A protein surface that mixes oily, polar and charged side chains poses a problem for a binder, which must cover the oily parts without depriving the others of hydrogen bonds. Here that surface belongs to an HMA domain-containing protein from Pasteurellaceae, and the binder is an antibody Fv.

Target: MKKLIQFPVYVTLFCVMLLNPLHATENNEKHVVIQIKEMTCQLCAYLVNKALRDVKGVISTKASIKEHQVQVIAESDVDNETLKAAIYKLNYTPEIVSTEN

Starting design: VH: EVQLQQSGPELEKPGASVKISCMASGYTSTLALMNWVKQSNGKSLEWIGNILTSNGFTRYNQKFKDKATLTVDKSSSTAYMQLKSLTSEDSAVYYCAREEQDEEELDSDVYWGQGTSVTVSS VL: DIVMTQSPATLSVTPGDRVSLSCRASQSILFFLHWYQQKSHESPRLLIKYTSESGIPSRFSGSGSGSDFTLSINSVEPEDVGVYYCQNIYLVPTTFGSGTKLEIK

The predicted pose of the binder on its target:
Amino acid sequence: MKKLIQFPVYVTLFCVMLLNPLHATENNEKHVVIQIKEMTCQLCAYLVNKALRDVKGVISTKASIKEHQVQVIAESDVDNETLKAAIYKLNYTPEIVSTEN
Amino acid sequence: EVQLQQSGPELEKPGASVKISCMASGYTSTLALMNWVKQSNGKSLEWIGNILTSNGFTRYNQKFKDKATLTVDKSSSTAYMQLKSLTSEDSAVYYCAREEQDEEELDSDVYWGQGTSVTVSS
Amino acid sequence: DIVMTQSPATLSVTPGDRVSLSCRASQSILFFLHWYQQKSHESPRLLIKYTSESGIPSRFSGSGSGSDFTLSINSVEPEDVGVYYCQNIYLVPTTFGSGTKLEIK
């Protein structure tokens, strides 16, 4: 009990989102990188960003045309399948590259 | 100001290939799509495809995927379109059109080359 | 492919007239449409971007959304002679309308 609670309880009680912009916060946020091969243009990036930012719990997004990827910062309880569903609605093909909690 | 200079007119025989160049200058952004457009009879505009100048990624109109090949040479700021197996139906004016991209804001300018006339004689 | 239908094919007008050119898409393209002007023996020129961003000169304006779009010229000048094309920029292949030729009587 004490070993499982010592880390999460301390960090969870005091969300530090404002202090660590370069790292995902523990237990409150996650950083998801999604590959989208169709994202080859400014319009494509705009649509992907907009669709993801409309998902409840998404905090920020940053699309890259050069890498065909979008970086997503979201609340930890946002399901990656929900993020993919938003992109599928654009008729694009999302692939999760990484998730960091 | 962005300027596009295309290679000069081509007169070819059926079955030949031609490679049209489009040199870009005066741009400040390296993130751009070079589009290629066919204009037949001085009116009909058809999009052939485009190429992302930063990494060479291409998209083609399915109608032209077996006709046209798009490439870029980043060191010379030049895009190329090769047309193969020429027929009289390929006689047209071909334009390059540089579409600048912005990842943060939906803002796009499009600059056109002067056009390259291709004539395929029988 | 998204078909872009322009009407009328030719529009003959008197200088000072207010005119509208129609462009219809076969499916919704939201607001992702450009208008081009092509004068005789010239390359196309981007006139209106994203449906409604004002052209230069300011007498040109665009409106519409979804599948029905309009290019308006509030007072035609002799220099406006040319062909006007709409372009779907929403989906690949991007597609052009057949054009509306503007003439002065």

Antibody residues are marked HC (heavy chain) or LC (light chain) and numbered sequentially along each chain. Every structure and outcome here is computed, and none has been checked by experiment. Each trial alters the incumbent, the best design so far, beginning with one that has no reliable pose on the target.

## Trial 1: HC L106Q

Problem: What follows when HC L106Q makes a CDR-H3 leucine polar?

Solution: The variant is predicted to bind worse. Neither version settles on the target, so contacts offer no explanation.

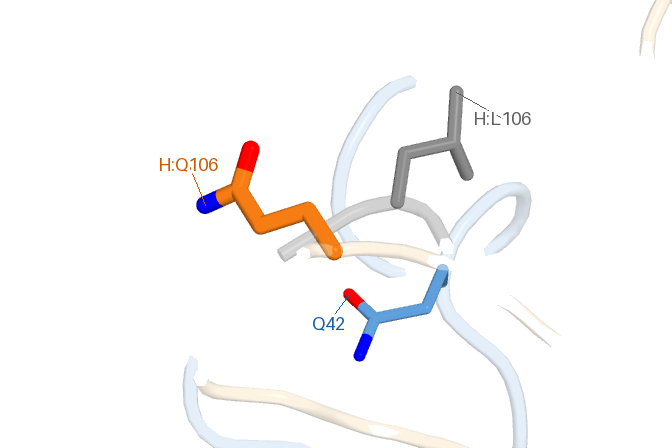
HC L106Q near target Gln42, with the old side chain gray, the new one orange and the target blue, and the old binder overlaid on the new pose. Throughout, dashed lines are the polar contacts of just the one model drawn; the discussion ignores those that don't recur across predictions.

## Trial 2: HC F57S and E103T

Problem: How do two small hydroxyl residues fare, HC F57S in CDR-H2 and HC E103T in CDR-H3?

Solution: The pair comes out behind in the prediction. The pose remains uncertain, and neither change can be singled out.

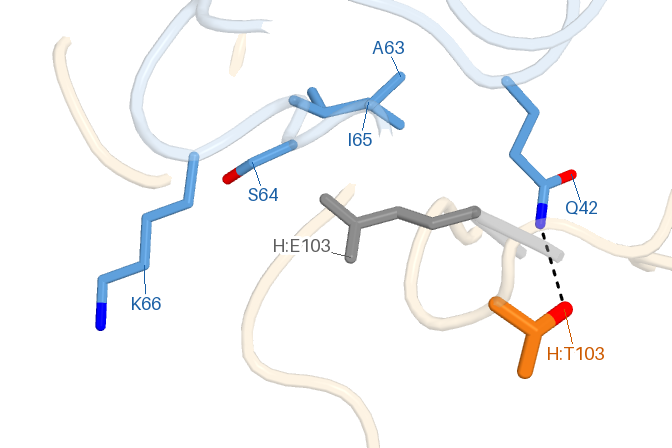
HC E103T with target Gln42, Ile65 and Lys66.

## Trial 3: HC L106G and LC F31Y

Problem: What if HC L106G removes a CDR-H3 side chain while LC F31Y adds a hydroxyl in CDR-L1?

Solution: The calculation disfavors the combination. There is still no dependable pose to interpret.

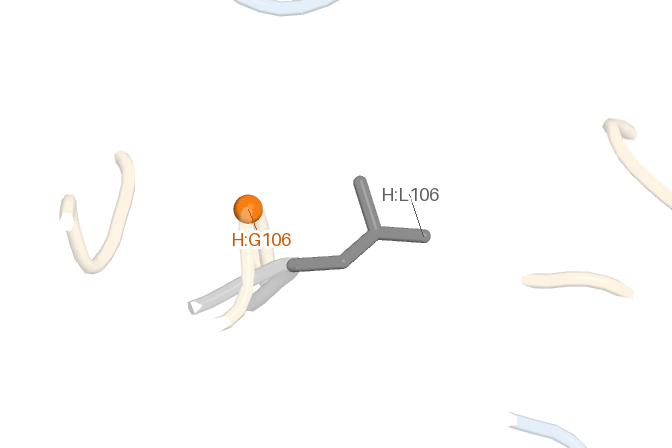
HC L106G, overlaid on the new pose, with no target residue in range.

## Trial 4: LC F32Y

Problem: Does a hydroxyl suit the next CDR-L1 ring, in LC F32Y?

Solution: Predicted binding is weaker. With placement unresolved, the reason is unknown.

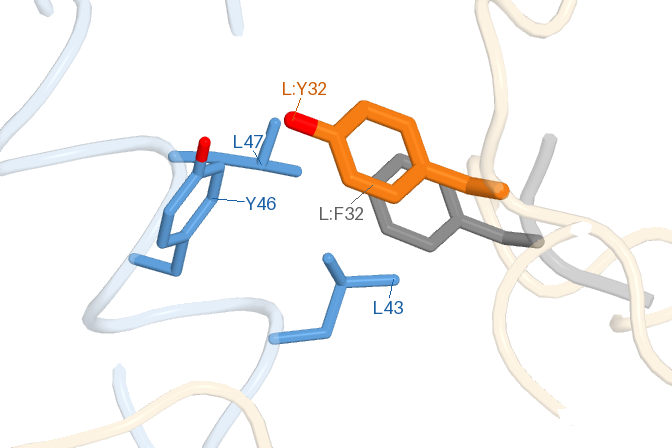
LC F32Y with target Leu43, Tyr46 and Leu47.

## Trial 5: HC N55D

Problem: What does HC N55D do by turning a CDR-H2 amide into an acid?

Solution: The design is predicted to bind far better and becomes the incumbent. A credible pose appears, with HC Asp55 hydrogen-bonded to His68 on a target strand. A carboxylate is a strong acceptor for a histidine NH, so this bond plausibly anchors the loop.

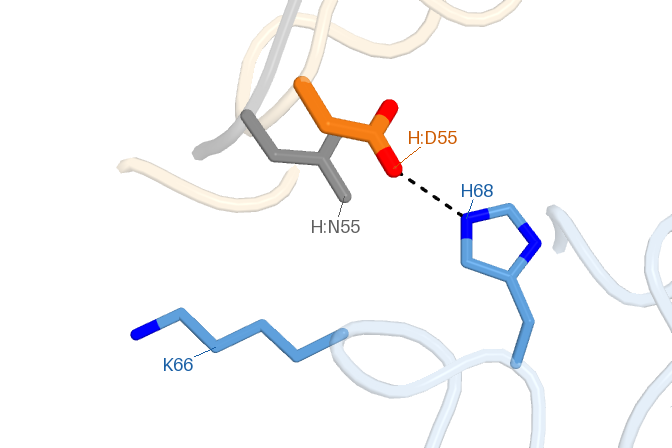
HC N55D with target Lys66 and His68.

## Trial 6: HC E99Y

Problem: How does an aromatic ring fare at the base of CDR-H3, in HC E99Y?

Solution: The prediction is about level, so the incumbent stays. Neither residue holds a contact with the target. Elsewhere, HC Gln101 gains a bond to the target Thr40 backbone, while bonds to target Gln42 and a contact with target Ile65 are lost.

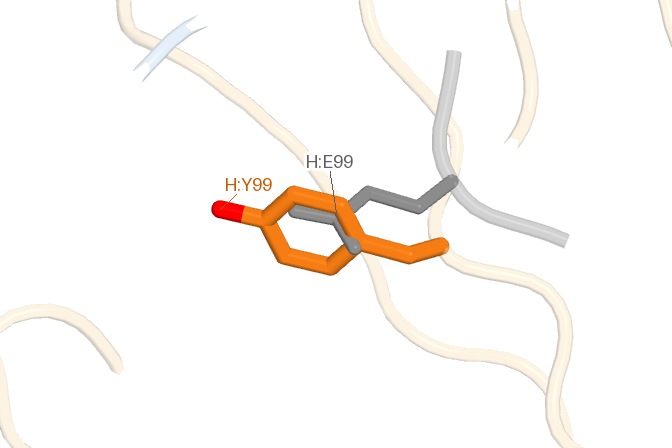
HC E99Y, with no target residue in range.

## Trial 7: LC F32L

Problem: Can leucine stand in for a CDR-L1 ring, in LC F32L?

Solution: It comes out behind in the prediction. LC Phe32 lies against Leu43, Tyr46 and Leu47 on a target helix, whereas leucine reaches only the two leucines. Contacts also shift elsewhere, but the broad ring probably covers this oily patch better.

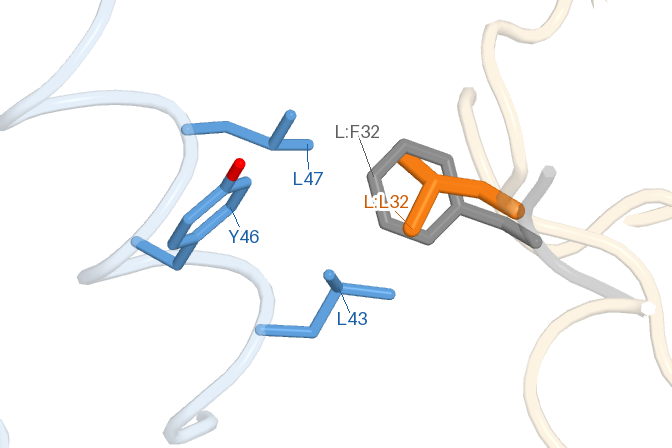
LC F32L with target Leu43, Tyr46 and Leu47.

## Trial 8: HC D107A

Problem: What happens when HC D107A removes a CDR-H3 charge?

Solution: Predicted binding hardly moves, and the incumbent stays. Both residues only graze target Gln42, so the acid seems to contribute little at this stage.

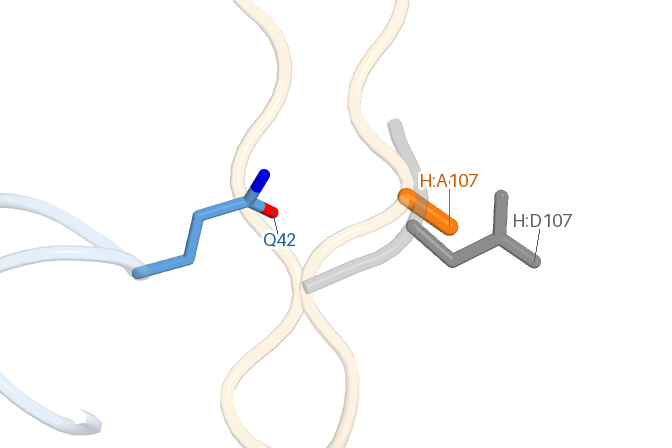
HC D107A with target Gln42.

## Trial 9: HC Q101D

Problem: How does a shorter, charged residue fare in CDR-H3, with HC Q101D?

Solution: The variant is predicted to bind more weakly. Like glutamine, HC Asp101 touches target Cys41 and bonds to the Gln42 backbone, and it also reaches Ile65. LC Tyr50 loses its bond to target Gln42, but other contacts form. Contacts alone do not explain the decline; burying a charge beside nonpolar residues may be costly.

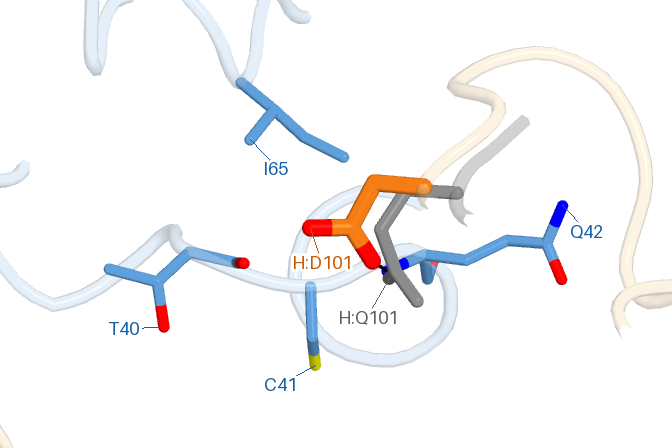
HC Q101D with target Thr40, Cys41, Gln42 and Ile65.

## Trial 10: HC L31S

Problem: What comes of a small polar residue in CDR-H1, with HC L31S?

Solution: The calculation disfavors it. HC Leu31 rests against target Ile65 and Lys66, while serine makes no lasting contact. Leucine probably supplies the reach and hydrocarbon surface to cover them.

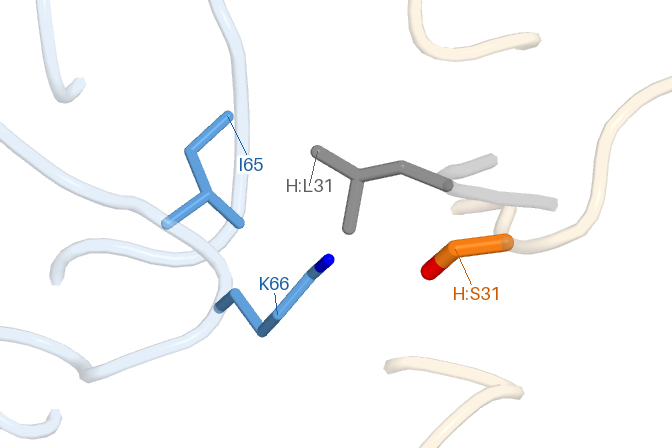
HC L31S with target Ile65 and Lys66.

## Trial 11: HC Q101S

Problem: What if HC Q101S makes this CDR-H3 residue short and neutral?

Solution: The design is predicted to bind more tightly and takes over as incumbent. HC Ser101 gives up glutamine's contacts with target Cys41 and Gln42, bonding instead to the Thr40 backbone and touching Ile65. The backbones of HC Glu105 and Asp107 gain bonds to target Gln42, though HC Glu103 lets go of target Ile65 and Lys66. Aspartate brought the same backbone bonds, so serine's advantage may be fitting here without a charge.

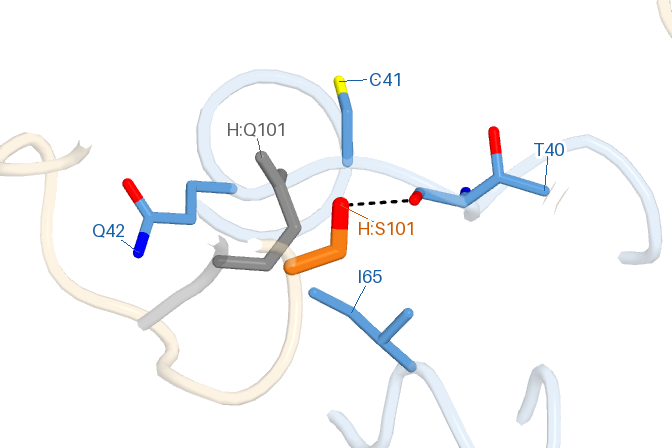
HC Q101S with target Thr40, Cys41, Gln42 and Ile65.

## Trial 12: HC S101M and L106F

Problem: How does CDR-H3 respond to two larger hydrophobic residues, HC S101M and HC L106F?

Solution: Predicted binding is far worse. HC Met101 meets target Cys41 and Gln42 but loses serine's bond to Thr40, and HC Phe106 touches the same residues as leucine. HC Asp107 and Ser108 lose bonds to target Gln42, while new bonds form elsewhere. Bulk may displace the loop, but the blame cannot be divided.

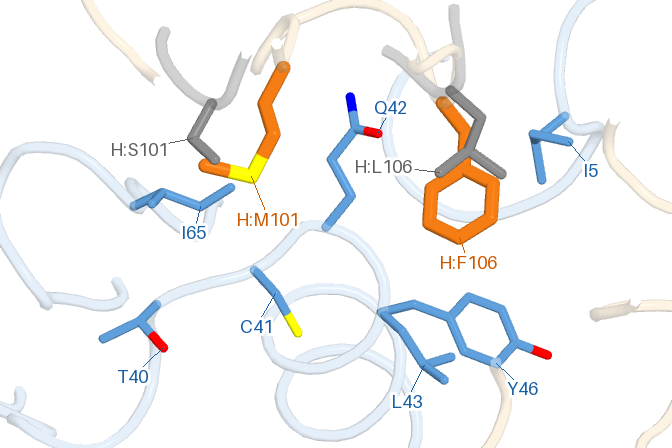
HC S101M and L106F, overlaid on the new pose, with target Thr40 to Leu43, Tyr46 and Ile65.

## Trial 13: HC E99Y

Problem: What does HC E99Y do with HC Ser101 now in the loop?

Solution: This time it comes out behind in the prediction. Glutamate brushes target Cys41, tyrosine makes no stable contact, and HC Asp107 loses a bond to target Gln42. In both trials the ring seems to disturb bonding to Gln42 indirectly, at a cost that depends on its neighbours.

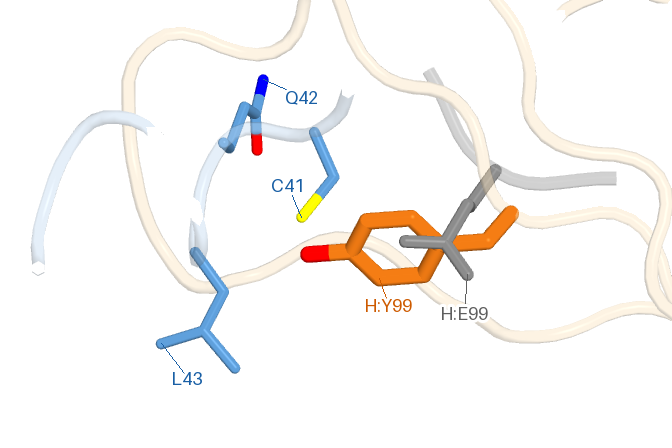
HC E99Y with target Cys41, Gln42 and Leu43.

## Trial 14: LC I29D and Y90F

Problem: What results when LC I29D adds an acid to CDR-L1 and LC Y90F removes a CDR-L3 hydroxyl?

Solution: The calculation favors the pair, and both enter the incumbent. LC position 29 stays off the target, and either ring at LC 90 lies against target Leu47. Phenylalanine may suit that oily neighbour, but the contacts do not explain the gain, and neither change was tested alone.

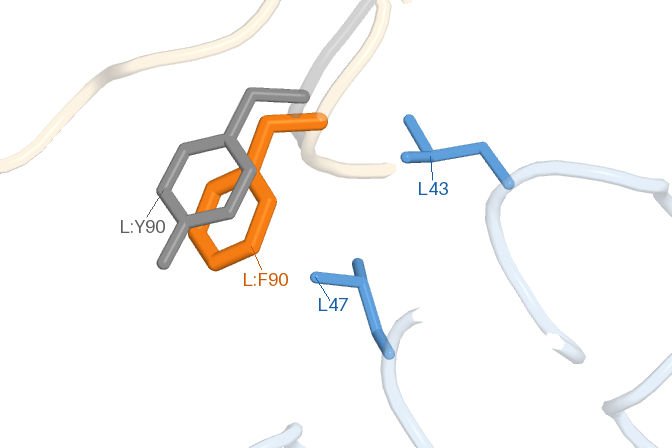
LC Y90F with target Leu43 and Leu47.

## Trial 15: HC L33W

Problem: How does a large ring fare in CDR-H1, with HC L33W?

Solution: The variant is predicted to bind far worse. HC Leu33 nestles against Thr40 and Cys41 in a target loop, and with tryptophan no reliable pose remains. The indole is probably too big for the space.

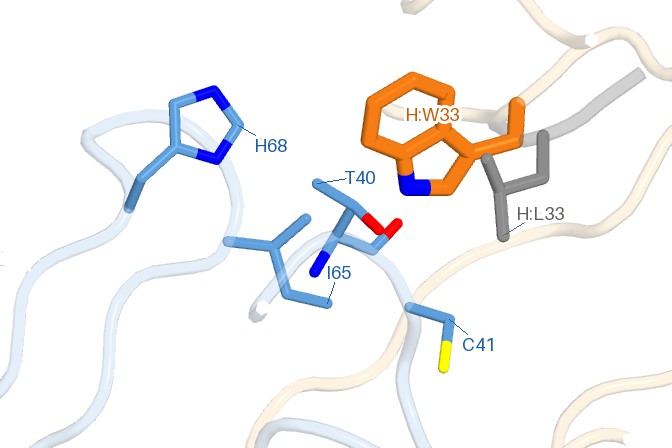
HC L33W with target Thr40, Cys41, Ile65 and His68.

## Trial 16: HC L106A

Problem: What happens when HC L106A trims a CDR-H3 leucine to a methyl group?

Solution: The prediction is essentially unchanged, and the incumbent stays. Leucine's contacts with target Gln42, Leu43 and Tyr46 vanish, as do bonds from HC Asp107 and Ser108 to Gln42. Why this costs so little is unclear, but a visible contact need not be essential.

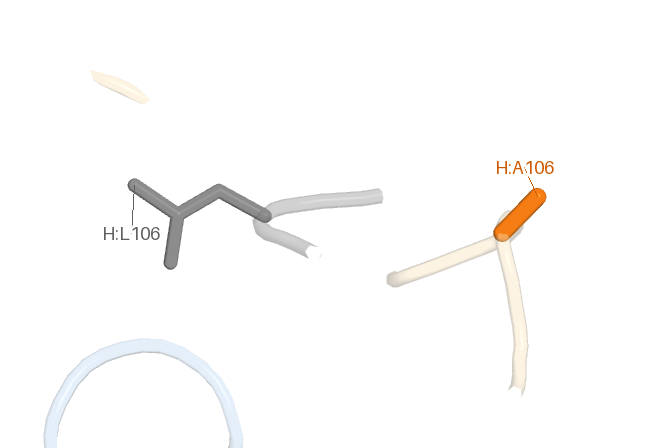
HC L106A, overlaid on the new pose, with no target residue in range.

## What this target wants

The best design carries HC N55D, HC Q101S, LC I29D and LC Y90F. It is predicted to bind far better than the start, with moderate confidence in its interface.

Final design: VH: EVQLQQSGPELEKPGASVKISCMASGYTSTLALMNWVKQSNGKSLEWIGNILTSDGFTRYNQKFKDKATLTVDKSSSTAYMQLKSLTSEDSAVYYCAREESDEEELDSDVYWGQGTSVTVSS VL: DIVMTQSPATLSVTPGDRVSLSCRASQSDLFFLHWYQQKSHESPRLLIKYTSESGIPSRFSGSGSGSDFTLSINSVEPEDVGVYYCQNIFLVPTTFGSGTKLEIK

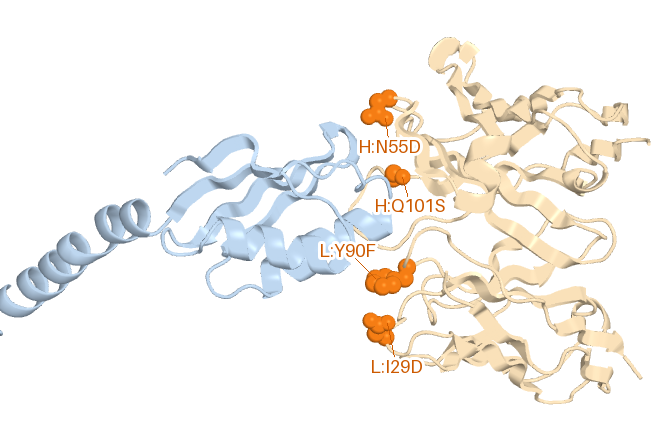
The final complex, with the target pale blue, the binder pale orange and the changed side chains as orange spheres.

The predictions favor an acid at HC 55 facing target His68 and a small, neutral hydroxyl at HC 101 beside the target Thr40 backbone. They favor leucine at HC 31 against target Ile65 and Lys66, and at HC 33 against target Thr40 and Cys41. Over the target's Leu43, Tyr46 and Leu47 patch they favor phenylalanine at LC 32, with LC Phe90 supported only together with LC Asp29. HC residues 105 to 108 surround target Gln42, though alanine was tolerated at 106 and, earlier, at 107.

The predictions argue against tryptophan at HC 33, aspartate at HC 101, added bulk at HC 101 and 106 together, and tyrosine at HC 99 alongside HC Ser101. They also disfavor shrinking HC 31 to serine or LC 32 to leucine.